Mutating a helical minibinder against ribosomal protein L9

The starting design is a helical minibinder of 94 residues, modeled against the 50S ribosomal protein L9 of an unclassified Spiroplasma. All structures and binding effects described here are computed, and none has been tested by experiment.

Target sequence: MKVILLKDLRNYGKKNDIITVADGYAKNYLLPQKIAIVASSQALVRLGKQQQKFDNEVNEKKLENEALKLEIEKLILNFDLKINKNKVFGTITSKQIIEKLSQEYNIQVDKKQLVNYQNINTIGINDINIKLFNDIFAILKIQVVGKK

Starting binder sequence: PSRAREELREFVKVLKEAYEVLKRVVEKVVEEGLSFEEAAEELEPYEEGKIAFLVRVFLRVLRHAKKPQGEKILKRKLEALKELVEIYEEKLKQ

A model of the two together, with the target as the first chain:
């Protein structure tokens, strides 16, 4: 008997999996306990539509983030750090980067999206890695200029 | 192969359609002085259908940003979309 799991079932599958089990196991345990439902034609059609909608939403979000990657990778964010007697004072923090992206470019990035970020204290071009969506990452260029 | 390649063809077709529509409206704003409100009205019919998702990205800019910053944002997004089309067209040729 084919059933659709309503919840994860150890050794059999995960929620929404279509599995074939012995009729007695389904009729005496899975169905009465509401662990699964019969994989009727109507239930399979509904499950397929649900999966297609989810897949479409993921693909749209993936596309948005591929475009955003291209936008971000054209940017150079400029910051100043104070230099006195050849010593650099202060750092560029994640908060400063996120605020500049939002205010100057209307790009919203959360702090958690900055991959292994360490505060920047190096004059010149610094690359930071931003996780956008799934396996989509953007490298953002940060230009730090010394100011006396 | 044939299903995956047909899906890629349809995807590229959607991207190119979105680019053509959005390019025309952005050019009217930038080159012909169309207001953001008028541009949004031209895009509203596209809020449904296969390109709606990309159109809504541009509508958020048109509805919430001020000139001249809004024009910069629109141009940046349009250029990114153009490059995305080129990337996916190249994948289709492979």
């Amino acid at each position: 008997m084919k059933v659709i799991l309503l919840k994860d079932l150890r050794n059999y599958g995960k929620k929404n999996d279509i599995i074939t089990v012995a009729d007695g196991y389904a009729k005496n345990y899975l169905l009465p306990q509401k662990i699964a439902i019969v994989a009727s034609s109507q239930a399979l059609v509904r499950l397929g539509k649900q999966q297609q909608k989810f897949d479409n939403e993921v693909n749209e979000k993936k596309l948005e983030n591929e475009a955003l990657k291209l936008e971000i990778e054209k940017l150079i964010l400029n910051f100043d750090l104070k230099i006195n007697k050849n010593k650099v004072f202060g750092t560029i923090t994640s908060k400063q980067i996120i605020e500049k992206l939002s205010q100057e470019y209307n790009i919203q990035v959360d702090k958690k999206q900055l991959v292994n970020y360490q505060n920047i204290n190096t004059i010149g071009i610094n690359d930071i890695n931003i996780k956008l969506f799934n396996d989509i990452f953007a490298i953002l260029k940060i230009q730090v200029v010394g100011k006396k | 192969p044939s299903r995956a390649r047909e899906e890629l063809r349809e995807f590229v077709k959607v991207l190119k359609e979105a680019y053509e529509v959005l390019k025309r409206v952005v050019e009217k704003v930038v080159e012909e002085g169309l207001s953001f409100e008028e541009a949004a009205e031209e895009l509203e019919p596209y809020e449904e259908g296969k390109i709606a998702f990309l159109v809504r990205v541009f509508l958020r800019v048109l509805r919430h940003a001020k000139k001249p910053q809004g024009e910069k944002i629109l141009k940046r997004k349009l250029e990114a979309l153009k490059e995305l089309v080129e990337i996916y067209e190249e994948k289709l040729k492979q």

The binder uses its first, third and fourth helices to meet a mostly helical surface of the target, spanning Asn59 to Leu75 and Gln103 to Asn106. Binder residues Phe11, Leu15, Phe53 and Leu84 gather around the target's Leu63. On helix 3, Phe53 also lies against the target's Glu60 and Glu64, and Val57 against Glu64.

Helix 4 runs along the rest of the site. Its Leu84 and Ile87 meet the target's Leu70, and its Tyr88 hydrogen-bonds to the target's Glu66. Binder Arg76 and Lys77 form salt bridges with target Glu71, as binder Glu83 does with target Lys74. The binder's Gln69 hydrogen-bonds to the target backbone at Gln103 and Glu104.

Each variant is made from, and compared with, the baseline, which is the best design up to that point. Mutations always refer to the binder.

1. The E6K variant is predicted to bind about as well as the starting design. Position 6 lies on helix 1, and neither the glutamate nor the lysine makes lasting contact with the target. Even a reversal of charge seems to matter little when the side chain has no partner across the interface. The baseline is unchanged.

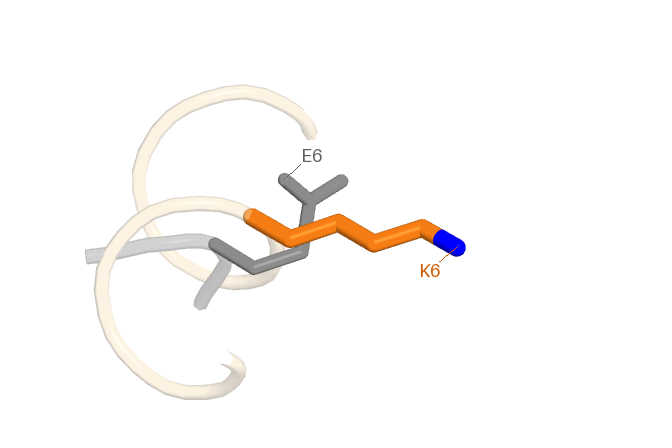
The E6K site, with no target residue near enough to draw; close-ups show the old side chain in gray, the new one in orange and target residues in blue. Each close-up shows one of several predicted models, with close polar atoms joined by dashes; the text goes by what most predictions agree on, which may be fewer bonds.

2. With L84T, predicted binding is far worse. Leu84 on helix 4 rests against the target's Leu63, Ala67 and Leu70, a nonpolar patch well suited to leucine. Threonine is shorter, carries a hydroxyl group and is less favorable in a helix, so it probably cannot cover this patch. The variant has no reliably modeled position on the target, and Leu84 stays.

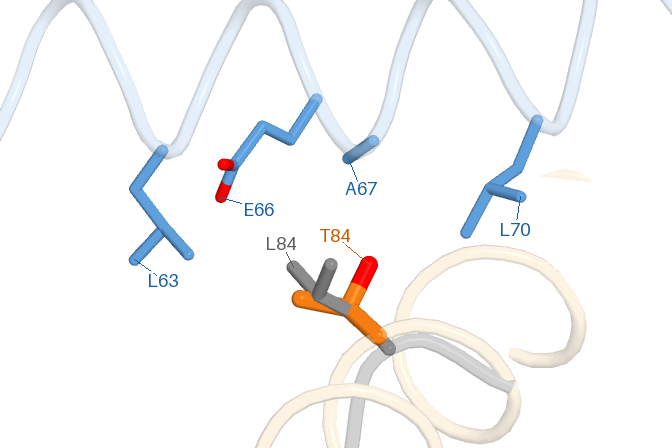
L84T near target Leu63, Glu66, Ala67 and Leu70, with the variant laid onto the earlier design's pose.

3. Combining R9E + K16R leaves predicted binding essentially unchanged. Both positions are on helix 1, and neither engages the target before or after mutation. One change reverses a charge and the other preserves it, but no interface contact depends on either side chain. Neither mutation is kept.

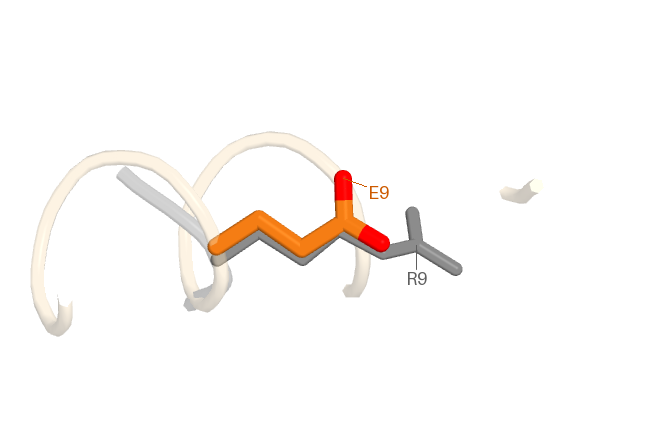
The R9E site, with no target residue close enough to be shown.

4. The pair F53M + R60Q is predicted to bind far worse, and is discarded. On helix 3, Phe53 lays its ring against the target's Leu63 and the side chains of Glu60 and Glu64, while Arg60 only grazes Glu64. Methionine is nonpolar but lacks the broad, rigid face of a ring, and glutamine removes a positive charge near an acidic surface. The variant cannot be placed with confidence. Losing the ring is the likelier cause, though the two effects are not separated.

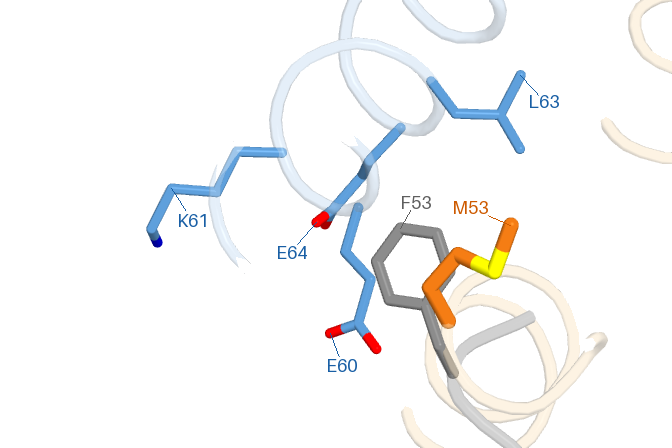
F53M beside target Glu60, Lys61, Leu63 and Glu64.

5. For F53S + E83K, the prediction is far worse binding. Serine is much too small to replace the Phe53 ring against the target's Glu60, Leu63 and Glu64. On helix 4, Glu83 had formed a salt bridge with the target's Lys74, and a lysine there would set one positive charge against another. Either change could account for the failure to find a dependable binding arrangement. The baseline keeps both original residues.

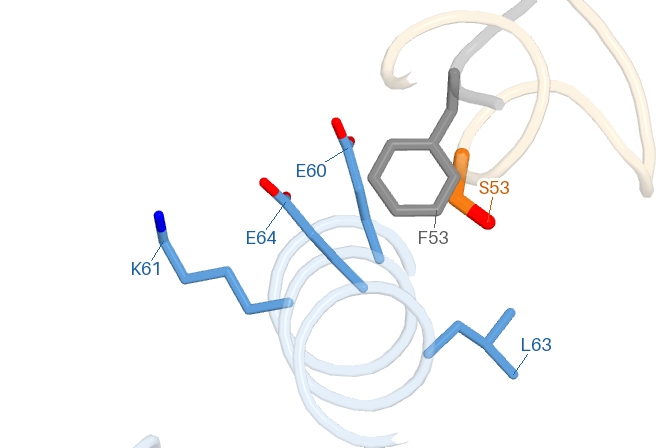
F53S with the target's Glu60, Lys61, Leu63 and Glu64.

6. R5E makes no appreciable difference to predicted binding. Like positions 6 and 9, this site near the start of helix 1 has no persistent contact with the target, whichever charge it carries. The mutation is not adopted.

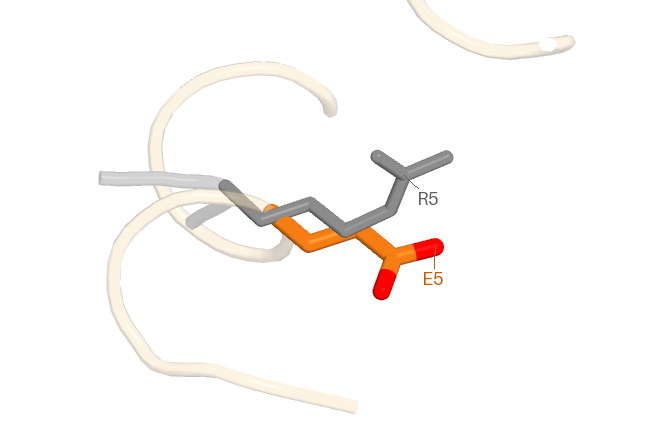
The R5E site, where no target residue lies within drawing range.

7. The L84K variant is predicted to bind far worse, so leucine is retained. Lysine is long enough to reach the target's Leu63, Ala67 and Leu70, but it brings a charged amino group that is costly to bury among them. As with threonine, the model gives no trustworthy placement. The two results suggest that position 84 needs a side chain that is both sizeable and nonpolar.

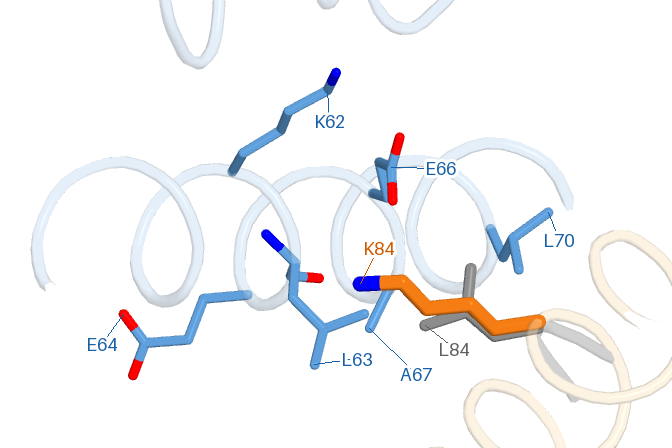
L84K, laid onto the earlier design's pose, among target Lys62, Leu63, Glu64, Glu66, Ala67 and Leu70.

8. E83V gives far worse predicted binding and is set aside. Valine cannot replace the salt bridge from Glu83 to the target's Lys74, and the way this variant sits on the target is uncertain. Because the mutation stands alone, it shows that position 83 is sensitive even with Phe53 intact. The lost charge pair would explain this result and could contribute to that of variant 5, although valine's poor fit to a helix may also play a part.

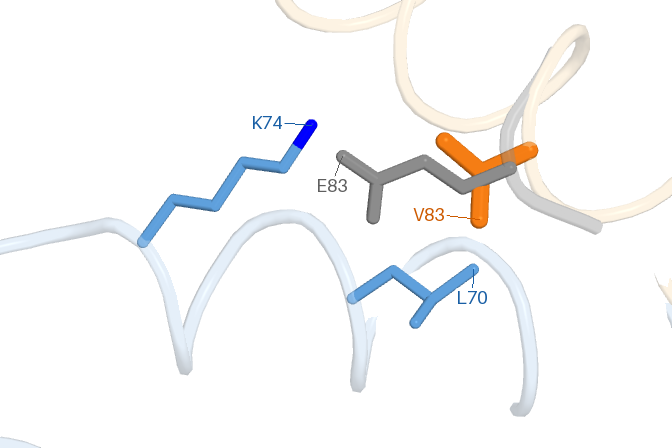
E83V next to the target's Leu70 and Lys74.

9. R76Y is predicted to bind far better. Arg76 on helix 4 had lain against the target's Glu71 and Tyr105, forming a salt bridge with the first and a hydrogen bond to the backbone of the second. Tyrosine gives up those polar bonds and rests against Tyr105. Nearby, binder Ile73 gains contact with target Tyr105, Lys77 with Glu71 and Ala80 with Leu70, while Leu84 loses touch with Leu63. A closer fit along this part of helix 4 may outweigh the lost bonds, especially as Lys77 still pairs with Glu71. This variant becomes the baseline.

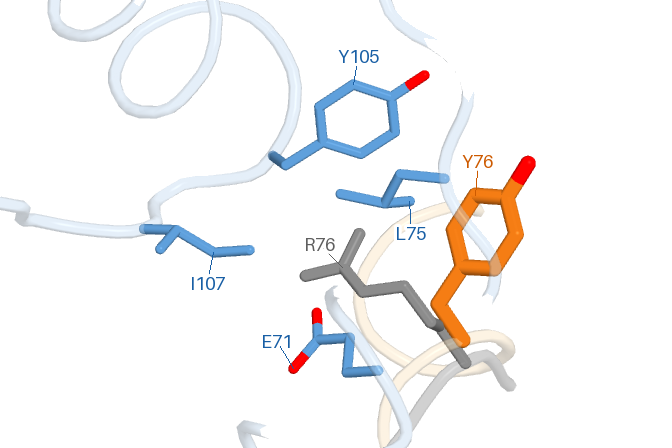
R76Y with target Glu71, Leu75, Tyr105 and Ile107.

10. Adding L8I + F11R yields a variant predicted to bind better. Both sites are on helix 1, and position 8 stays clear of the target with either side chain. Phe11 had rested on the target's Asn59 and Leu63. Arginine keeps the Leu63 contact, extends along Lys62 and hydrogen-bonds to Asn59. Its long stem and polar tip may suit this mixed surface, despite the nearby positive charge of Lys62. The contacts point to F11R, but neither mutation is tested alone, and both enter the baseline.

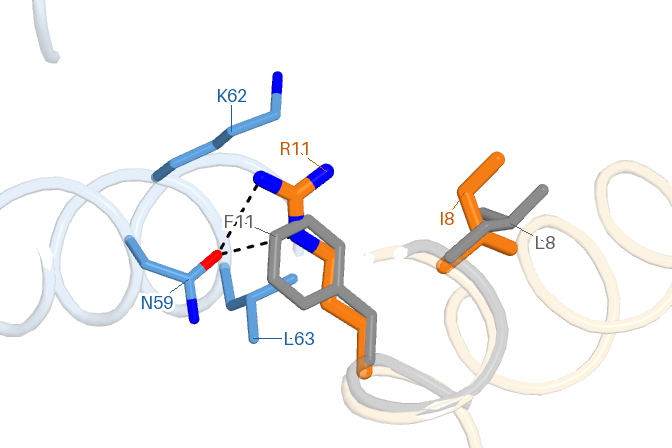
F11R and L8I, with the target's Asn59, Lys62 and Leu63.

11. With V61S + I73M, predicted binding stays roughly level. On helix 3, Val61 only brushes the target's Asn106, and serine loses that contact. On helix 4, the longer Met73 keeps isoleucine's contact with target Tyr105 and also reaches Glu71 and Leu75. Binder His64 now meets target Asn106, but binder Tyr76 shifts from Tyr105 to Lys74, and Gln69 loses its hydrogen bond to the Glu104 backbone. The gains and losses appear to cancel, and the baseline stands.

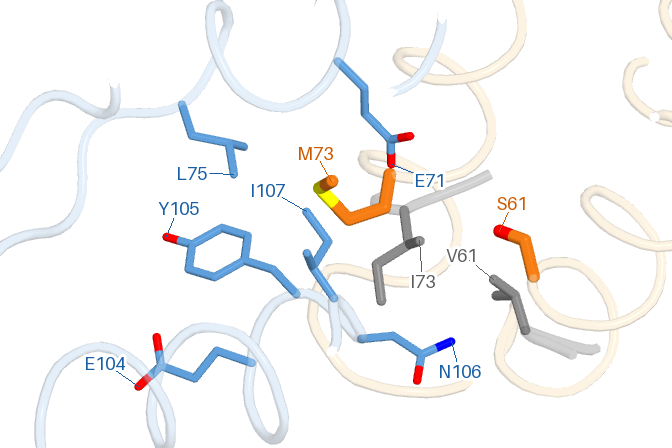
I73M and V61S, with target Glu71, Leu75, Glu104, Tyr105, Asn106 and Ile107.

12. The combination Q69I + Y76R is predicted to bind about as well as the baseline. Isoleucine at position 69 on helix 4 loses glutamine's contact and backbone hydrogen bond with the target's Glu104. Tyr76, which in the current baseline touches both Leu75 and Tyr105 of the target, reverts to arginine and recovers the polar bonds to Glu71 and the Tyr105 backbone. Binder Ile73 and Ala80 lose their target contacts. Variant 9 would lead one to expect a penalty for this reversal, and the contacts do not explain its absence. Gln69 and Tyr76 remain.

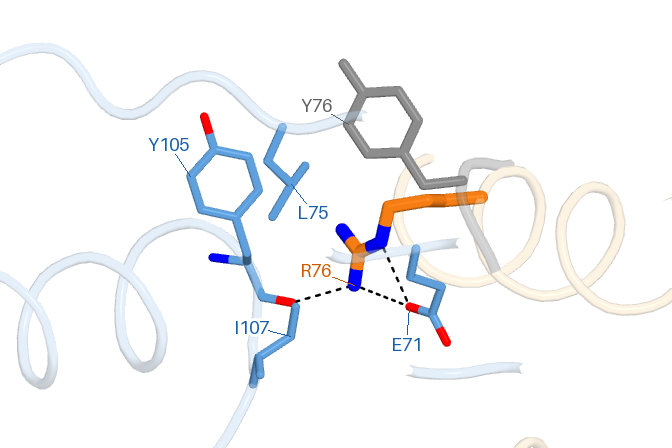
Y76R alongside the target's Glu71, Leu75, Tyr105 and Ile107.

13. F53I on its own is predicted to bind far worse. In the baseline, Phe53 spans the target's Glu60 and Leu63. Isoleucine still touches Glu60 and meets Glu64, but it no longer reaches Leu63. Nonpolar character alone is evidently not enough here. The size and flat shape of the ring probably matter, which would also fit the earlier methionine and serine variants. Phenylalanine is retained.

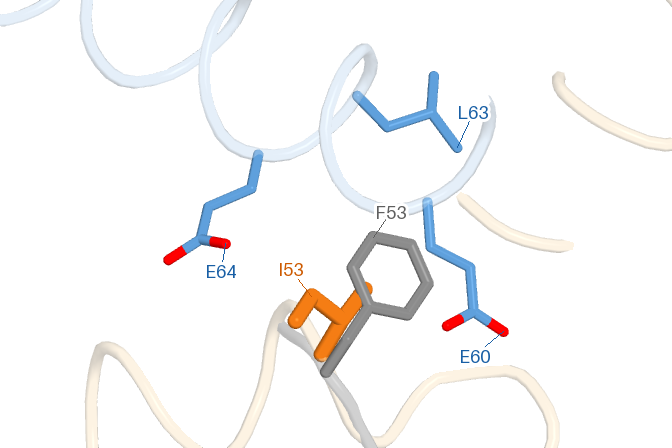
F53I with target Glu60, Leu63 and Glu64.

14. Far worse binding is predicted for F53L + L54F. Leu53 lies against the target's Glu60, Lys61 and Glu64 but misses Leu63. Next door on helix 3, where Leu54 had only skimmed Glu64, the new phenylalanine contacts both Leu63 and Glu64. Elsewhere, binder Arg11 draws away from target Lys62, and Gln69 no longer lies against Glu104. A ring one position along apparently cannot substitute for Phe53, even though it reaches the same leucine. Neither mutation is carried forward.

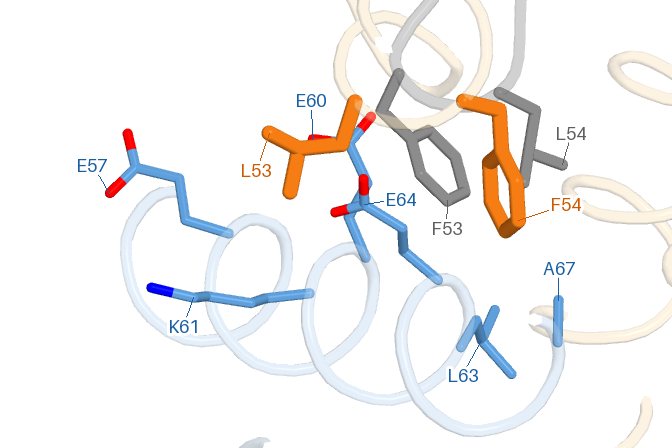
F53L and L54F near target Glu57, Glu60, Lys61, Leu63, Glu64 and Ala67.

15. Taken alone, Q69I has little effect on predicted binding. Isoleucine cannot make glutamine's hydrogen bond to the backbone of the target's Glu104, and it only lightly touches Gln103 and Glu104. That bond therefore seems dispensable, perhaps because water can satisfy the same groups. The result also makes it less likely that Q69I masked a large penalty in variant 12, so the value of Tyr76 may depend on the rest of the binder. The baseline is unchanged.

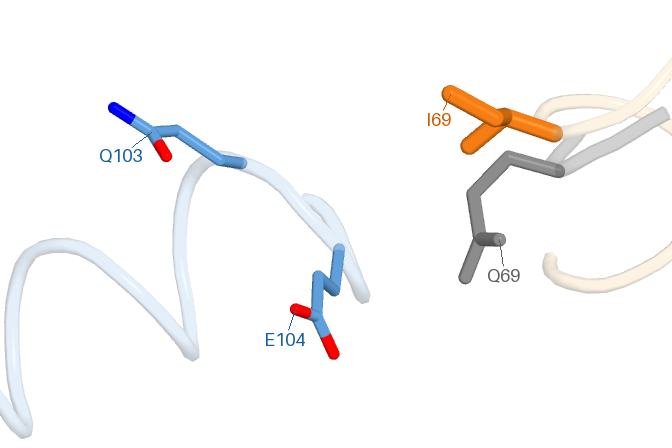
Q69I beside the target's Gln103 and Glu104.

16. The V61A + A80S variant is predicted to bind much like the baseline. Alanine at position 61 keeps valine's marginal contact with the target's Asn106. On helix 4, Ser80 occupies alanine's place against target Leu70 and Glu71 and adds a hydrogen bond to the Glu71 backbone. A small polar residue seems to fit, but the new bond may only repay the cost of taking its hydroxyl out of water. The pair is not adopted.

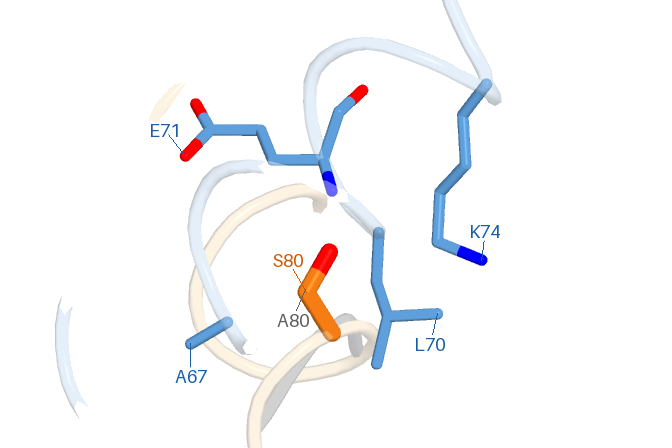
A80S with target Ala67, Leu70, Glu71 and Lys74.

17. Under R60M + Y88S, predicted binding becomes far worse. Position 60 on helix 3 has only a glancing contact with the target's Asn106, as either arginine or methionine. Tyr88 on helix 4 had covered the target's Leu63 and Glu66 and hydrogen-bonded to Glu66, and serine is too short to do either. Binder Arg11 also loses its hydrogen bond to Asn59 and its contact with Lys62, while Glu83 settles closer against Lys74. Removing the tyrosine is the more plausible cause, but the lost charge of Arg60 may contribute. Both mutations are rejected.

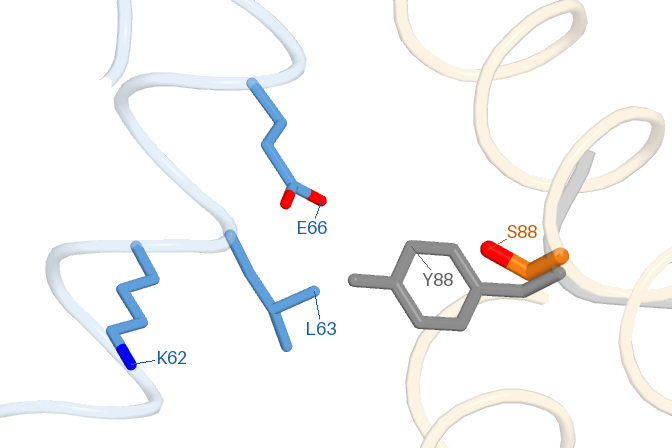
Y88S with the target's Lys62, Leu63 and Glu66.

The best design overall is variant 10, which carries L8I + F11R + R76Y. It is predicted to bind far better than the starting design, and its interface is modeled with confidence.

Final binder sequence: PSRAREEIRERVKVLKEAYEVLKRVVEKVVEEGLSFEEAAEELEPYEEGKIAFLVRVFLRVLRHAKKPQGEKILKYKLEALKELVEIYEEKLKQ

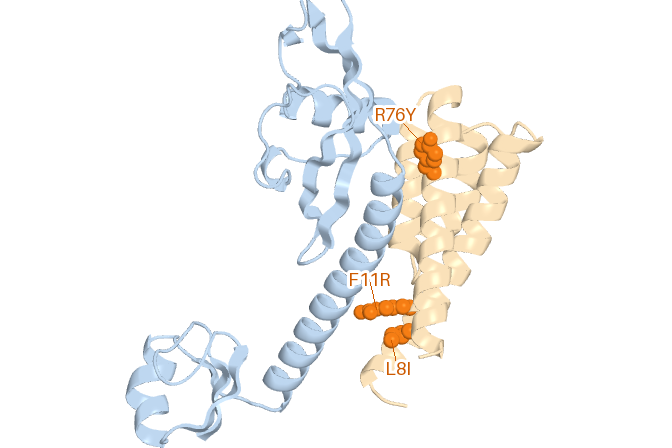
The final complex, with the target in pale blue, the binder in pale orange and the side chains that differ from the start as orange spheres.

For this target, the predictions favor a binder that covers the nonpolar strip formed by the target's Leu63, Ala67 and Leu70 and pairs with the polar residues around it. The clearest preferences are for an aromatic ring at binder position 53, a sizeable nonpolar residue such as leucine at 84, and an acidic residue at 83 opposite the target's Lys74. Tyr88 probably belongs with them, since it both covers Leu63 and bonds to Glu66, although it was changed only as part of a pair. Binder Leu15, Val57, Lys77 and Ile87 complete the contact surface but were never varied.

At the ends of the site, the predictions favor tyrosine at binder position 76 against the target's Leu75 and Tyr105, though arginine performs comparably in a later background. They also favor Arg11, introduced together with Ile8, reaching toward the target's Asn59. Binder positions 61, 69, 73 and 80 tolerate the changes tried, and those at 5, 6, 9 and 16 offer no predicted gain. The changes to avoid are replacing or moving the ring at 53, putting a short polar or a charged residue at 84, removing the negative charge at 83 and, with less certainty, shortening the side chain at 88.